Side-chain changes in a minibinder against the BTB domain of mimivirus R61

A tyrosine, set in a helix beside a patch of hydrophobic side chains, was the landmark of the site studied here, on the BTB domain of the putative BTB/POZ domain and WD-repeat protein R61 from Acanthamoeba polyphaga mimivirus. All structures were computed, so every effect on binding is a prediction and not a measurement.

Target sequence: SNINLILNDEHHTETLNVDKKILIEKCEYFSRMLTQFSEINADTITIKVVDSNIAKNVIMSMFSDIDIYKN

Starting 94-residue minibinder: QTFEYDGLTIPKLTLTYDKKTKKVIYKFEGTDKDGNKVIKEYIVESDKFDKWDFDNLTAKEIILKLIDAKPSLKDEDDRDFILNRIFHVLLNGQ

Predicted complex (target, then binder):
Amino acid sequence: SNINLILNDEHHTETLNVDKKILIEKCEYFSRMLTQFSEINADTITIKVVDSNIAKNVIMSMFSDIDIYKN
Amino acid sequence: QTFEYDGLTIPKLTLTYDKKTKKVIYKFEGTDKDGNKVIKEYIVESDKFDKWDFDNLTAKEIILKLIDAKPSLKDEDDRDFILNRIFHVLLNGQ
């Protein structure tokens, strides 16, 4: 199934919809968050980051170079 | 190699380009949970690095160009490790 990520920085917000299983496999932060979620079965997560555009690009790159962002 | 990270308290990321070897070195510095200093270095290679003007690029611009160029790391585990360290820095406010 998919999960919605909302990435907020001081000025901007970026949104991603990604496969939850792959996200858990590729990202240590979300792996801890989502595998320790016996308390929470979230389909939307909001986090604060320093730069939402860079963070979005980093997460998208974890999906084996799926070409979903513009060069 | 491990993909689990035991929390550098305040990771520092430094990018260095070596013109002689045409390699970018990612250097991660921080303090582990026991208070010990941790330093990790990783080498990134790409045939496109010759064409980049590293002297006139900021760290943000270099990171974005690396992600966009889809550089070949030494192996896939190194790529996943690097991306996770960059994301961790973005979470902590550097």
């Amino acid at each position: 199934s998919n999960i919605n990520l909302i990435l907020n920085d001081e000025h901007h917000t970026e949104t991603l919809n990604v496969d939850k299983k792959i996200l858990i496999e590729k990202c240590e932060y979300f792996s801890r968050m989502l595998t320790q979620f016996s308390e929470i079965n979230a389909d939307t997560i909001t986090i604060k980051v320093v730069d939402s555009n860079i963070a979005k690009n980093v997460i998208m790159s974890m999906f084996s170079d799926i070409d979903i962002y513009k060069n | 190699q491990t993909f689990e990270y035991d929390g550098l308290t305040i990771p520092k990321l430094t990018l260095t380009y070596d013109k002689k070897t045409k390699k970018v070195i990612y250097k991660f510095e921080g303090t582990d949970k026991d208070g010990n200093k941790v330093i990790k270095e990783y080498i990134v290679e790409s045939d496109k690095f010759d064409k980049w003007d590293f002297d006139n690029l900021t760290a943000k611009e270099i990171i974005l160009k690396l992600i966009d160029a889809k550089p070949s790391l030494k192996d896939e585990d190194d790529r996943d490790f690097i991306l996770n360290r960059i994301f961790h820095v973005l979470l902590n406010g550097q």

At the outset, the binder's second helix laid L83, F87, L90 and L91 across a target surface that included Y29, A55, V58 and M62. From its first helix, K60 formed a salt bridge with target D51. Each round was compared with the parent sequence, the best design up to that point.

Round 1. Of the parent sequence and the D6K+L91V variant, the better predicted binder was the variant, by far. Loop residue D6 had lacked a stable partner, whereas K6 made a backbone hydrogen bond to target E28. Removing a negative charge near that glutamate may have helped, although V91, which retained the contact with target Y29, could also have contributed. Both changes were kept.

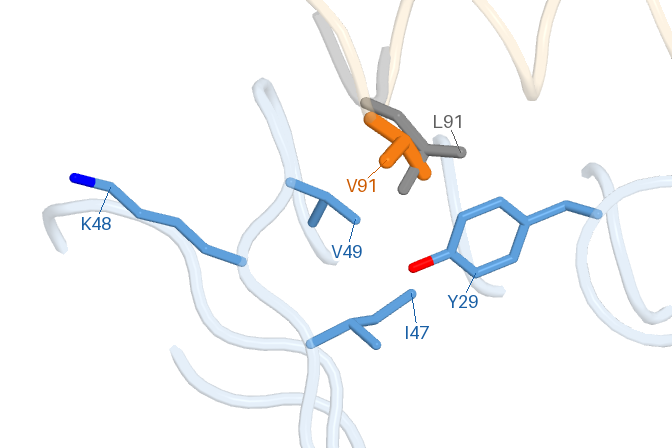
L91V beside target Y29, I47 and V49, with the old side chain gray, the new one orange and target residues blue. In every panel, a dashed line is a polar contact in that particular model; some don't hold up in repeat predictions, and the text doesn't count them.

Round 2. Introducing K6N+F87Y+G93I sharply decreased predicted affinity, and the variant could not be placed reliably on the target. F87 had occupied a hydrophobic pocket including target C27, Y29, F30 and V58, where an added hydroxyl might fit poorly.

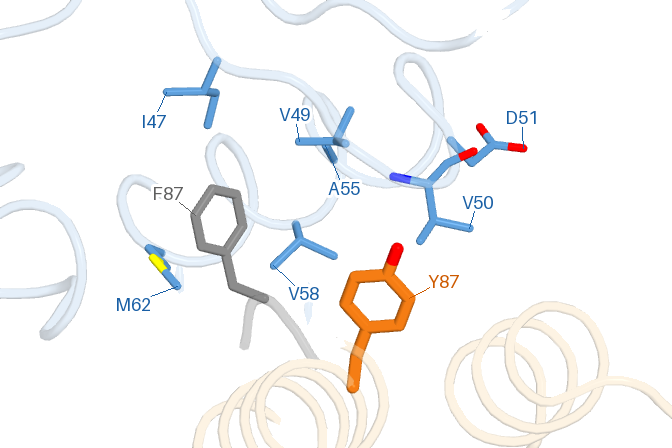
F87Y overlaid on the parent pose, with target I47, A55, V58 and M62.

Round 3. Predicted binding by the K65I+F87I variant far surpassed that of the parent sequence. I87 still met target C27, Y29 and V58, and exchanged target F30, I47 and I59 for M62. Position 65 made no lasting contact in either form, suggesting, without proving, that the pocket preferred a smaller aliphatic residue. Both changes were carried forward.

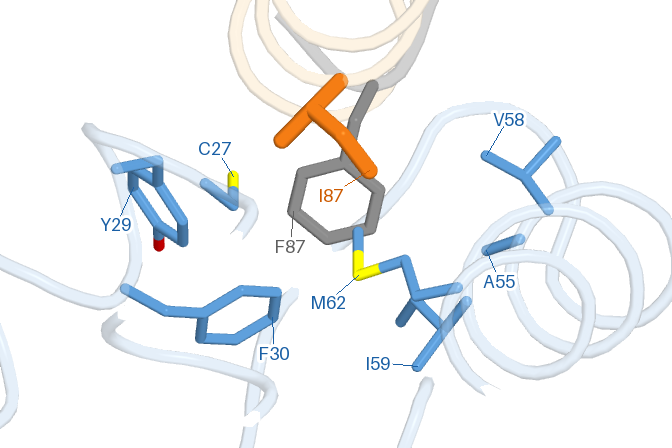
F87I among target C27, Y29, F30, V58 and M62.

Round 4. Set against the parent sequence, K70Y+L83Y was inferior in modelled binding. Y70 reached target Y69, while Y83 kept leucine's contact with target M62 and hydrogen-bonded to the backbone of target V58. However, I87 lost target M62, perhaps crowded by the neighbouring ring.

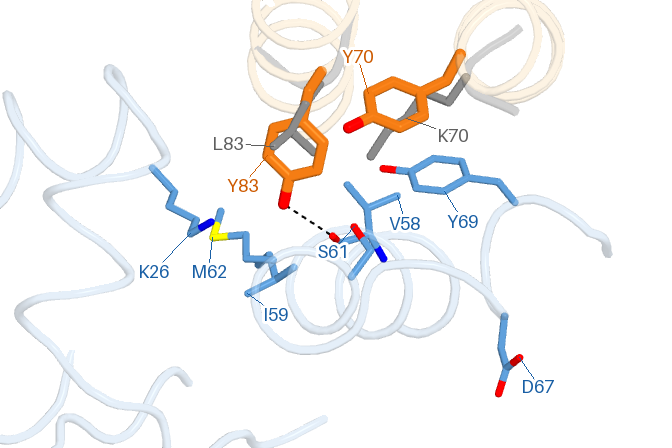
K70Y+L83Y with target V58, M62, D67 and Y69.

Round 5. The predicted effect of K6L+L64F+V91L was to reduce binding. F64 and L91 preserved the contacts with target I54 and Y29, respectively, but L6 lost the backbone hydrogen bond to target E28. A loosened loop was one plausible cause.

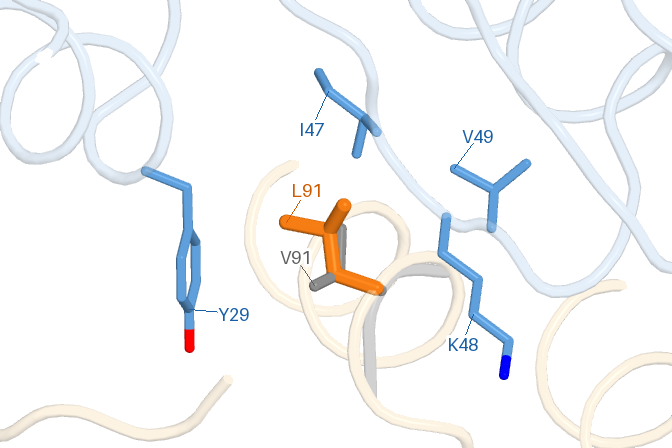
V91L beside target Y29, I47 and V49.

Round 6. Between the parent sequence and R79L+V89G, the predictions strongly favored the parent, and the variant had no dependable pose. The old contacts explained little, since R79 had no stable partner in this parent and V89 only grazed target V50. Glycine may have destabilized the second helix.

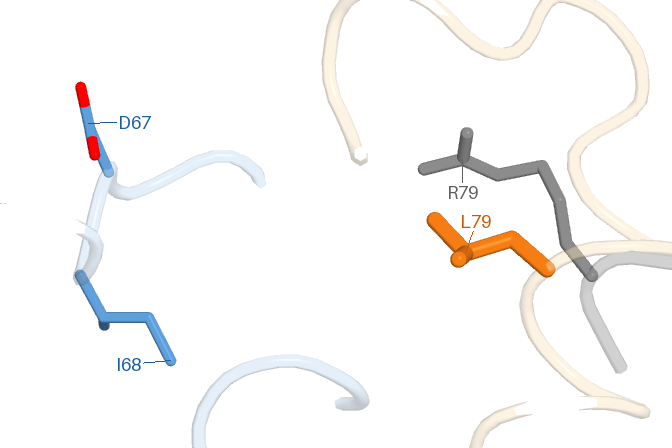
R79L with target D67 and I68.

Round 7. Introducing K6E+L90S greatly lowered expected affinity and left the binding mode uncertain. L90 had rested against target A55 and V58 while sharing a backbone hydrogen bond with target V50. Serine would supply little of that packing, and E6 would bring a like charge near target E28.

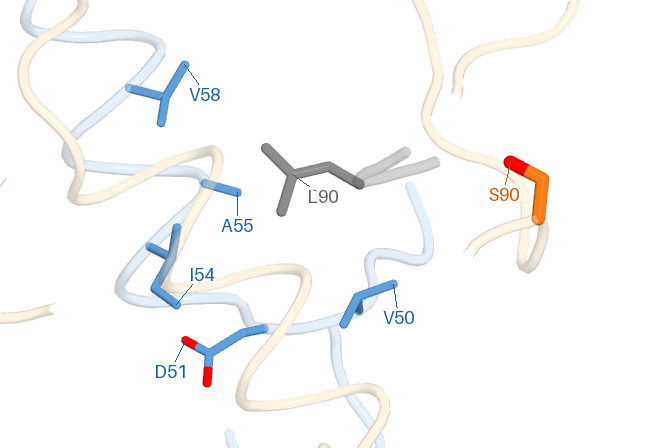
L90S overlaid on the parent pose, with target V50, A55 and V58.

Round 8. Computed binding by Y5Q+K60T+L83S trailed that of the parent sequence. T60 gave up the salt bridge to target D51 and the packing on target I54, and Q5 lost a marginal contact with target E28. S83 still touched target M62, though serine offers less nonpolar surface. Any of these losses could have mattered.

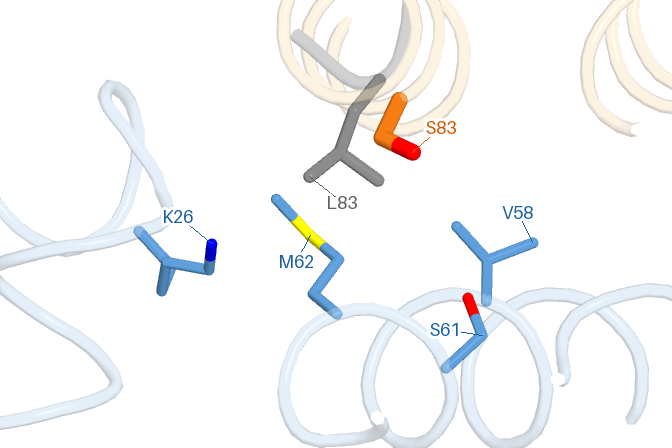
L83S near target K26, V58, S61 and M62.

Round 9. Compared with the parent sequence, I86A+L90Y was far inferior in predicted binding. Y90 kept the backbone bond to target V50 and the contact with target A55, but traded target V58 for V49. A86 also largely withdrew from target V58, so uncovering this valine was a likely cost.

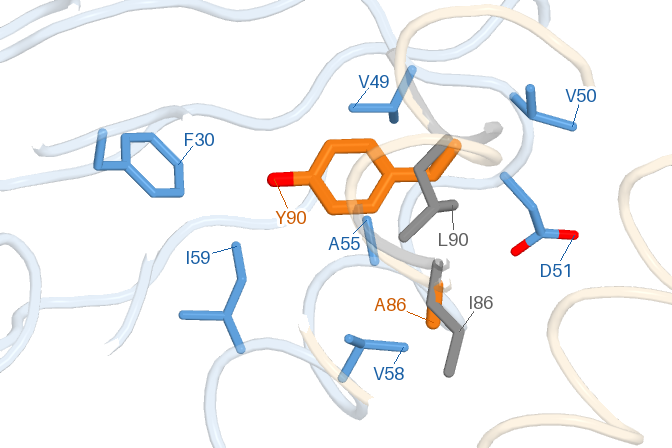
I86A+L90Y with target V49, V50, A55 and V58.

Round 10. What Y5K+A59W+N84V did to modelled binding was reduce it severely. V84 lay against target E28 and Y29 but could not reproduce asparagine's hydrogen bonds to the target backbone at K26 and E28. W59 spread from target V50 onto D51 and I54, and K5 reached target F37. The pose shifted and K60 lost its salt bridge, suggesting that new packing had replaced more useful polar contacts.

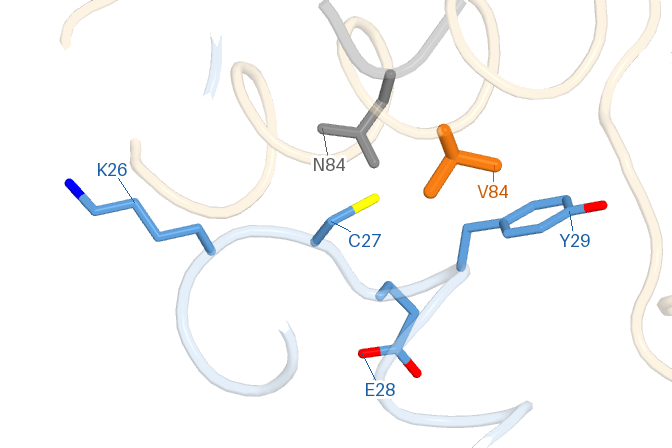
N84V beside target K26, C27, E28 and Y29.

Round 11. Of the parent sequence and K48S+L83Q+G93L, the parent was much the better predicted binder. Q83 stayed on target M62 and bonded to the backbone of target V58, L93 reached target Y29, and S48 lost only a glancing contact with target N71. These contacts did not explain the decline, although burying a polar amide can be costly.

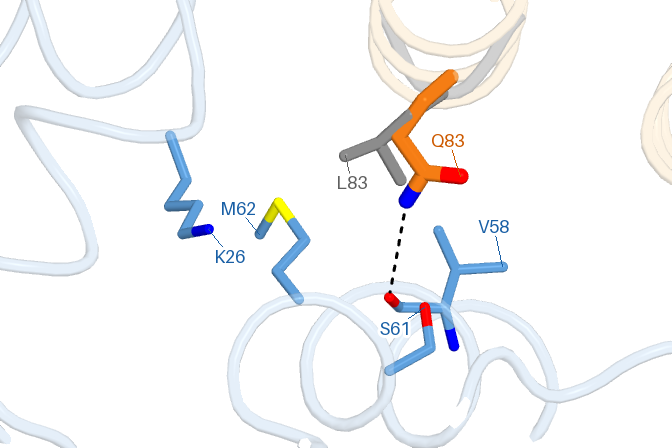
L83Q near target V58, S61 and M62.

Round 12. Introducing I63T+P71N+I87V increased predicted affinity. Where proline had made no persistent contact, binder N71, in the first helix, met target D67 and hydrogen-bonded to the backbone of target I68. T63 left target V50, and V87 retained target C27 and Y29 but not V58 or M62. The new contacts, including one between binder I67 and target Y69, may have outweighed these losses. All three changes were kept.

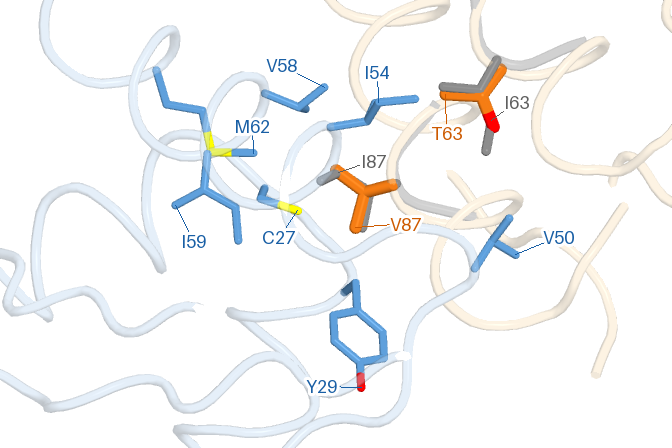
I63T+I87V with target C27, Y29, V50 and I54.

Round 13. Modelled binding by E4A+L83Y fell below that of the new parent sequence. A4 lost a backbone hydrogen bond to target R32, and K6 lost its bond to target E28. Y83 extended beyond target M62 to C27 and V58, again bonding to the latter's backbone. Either the disturbed loop or the bulky ring could have been responsible.

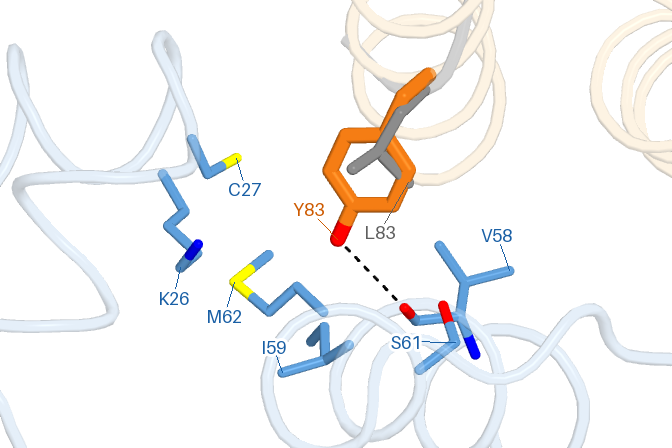
L83Y among target C27, V58 and M62.

Round 14. Set against the parent sequence, N84I+L90E was far inferior in computed binding and yielded no trustworthy pose. Isoleucine could not replace the hydrogen bond from N84 to the backbone of target E28. Glutamate would put a charge where leucine had met target I54, A55 and V58, probably an unfavorable exchange.

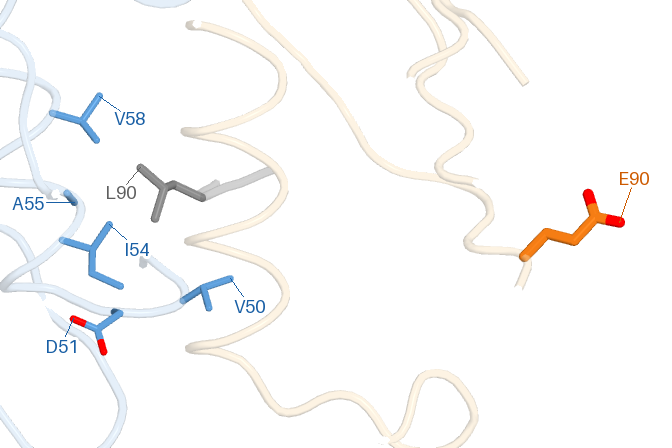
L90E overlaid on the parent pose, with target D51, I54, A55 and V58.

Round 15. The expected effect of K6N+A59I+T63Y was a large reduction in binding. N6 kept the backbone bond to target E28, I59 remained on target V50, and Y63 covered target V50 and I54, the latter only brushed by threonine. The added bulk may have displaced the first helix, since K60 lost its salt bridge and L64 left target I54.

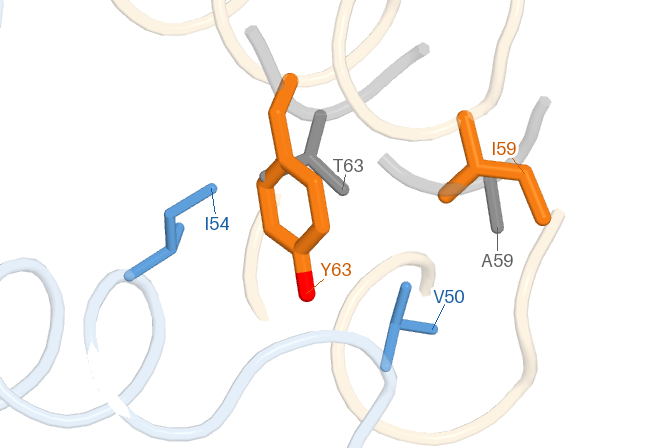
A59I+T63Y beside target V50 and I54.

Round 16. Of the parent sequence and K48R+L64Y+D80P, the parent was predicted to bind far better. Y64 stayed on target I54, but loop residue R48 lost the hydrogen bond to the backbone of target K70. Binder K70 also lost its salt bridge to target D67, and K6 its bond to target E28. D80 had scarcely touched target K26, so any harm from proline more likely came through distorting the second helix.

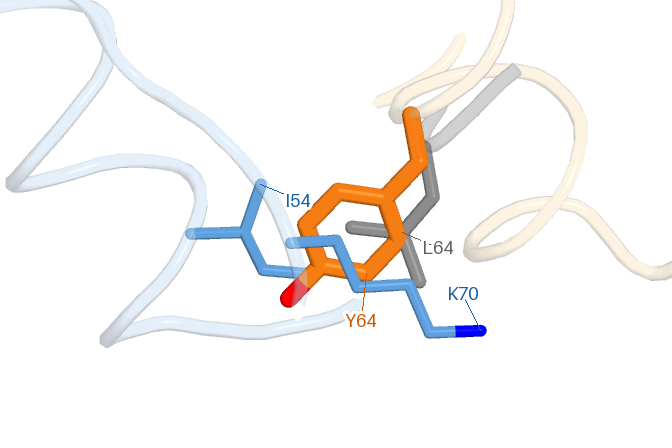
L64Y with target I54 and K70.

The best design overall was that of round 12, which carried D6K+I63T+K65I+P71N+F87V+L91V and was predicted to bind far better than the start.

Final sequence: QTFEYKGLTIPKLTLTYDKKTKKVIYKFEGTDKDGNKVIKEYIVESDKFDKWDFDNLTAKEITLILIDAKNSLKDEDDRDFILNRIVHVLVNGQ

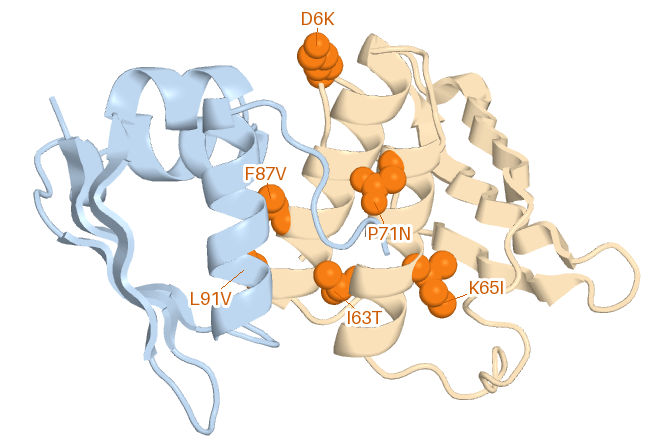
The final complex, with the target pale blue, the binder pale orange and side chains differing from the start as orange spheres.

Because changes always came in groups, preferences at single positions remained inferences. Along the binder's second helix, the predictions favored aliphatic side chains of modest size: L83 on target M62, I86 on target V58, V87 and V91 on target Y29, and L90 on target I54, A55 and V58. Every variant with an aromatic, polar or charged replacement at binder position 83 or 90 fared worse.

Around this core, the predictions favored specific polar anchors: N84 and the K6 loop bonded to target E28, K60 paired with target D51, and binder N71 bonded to the backbone of target I68. They disfavored hydrophobic replacements for N84, added bulk at binder positions 59, 63 and 64, tyrosine at 87, an acidic residue at 6, and glycine or proline within the second helix.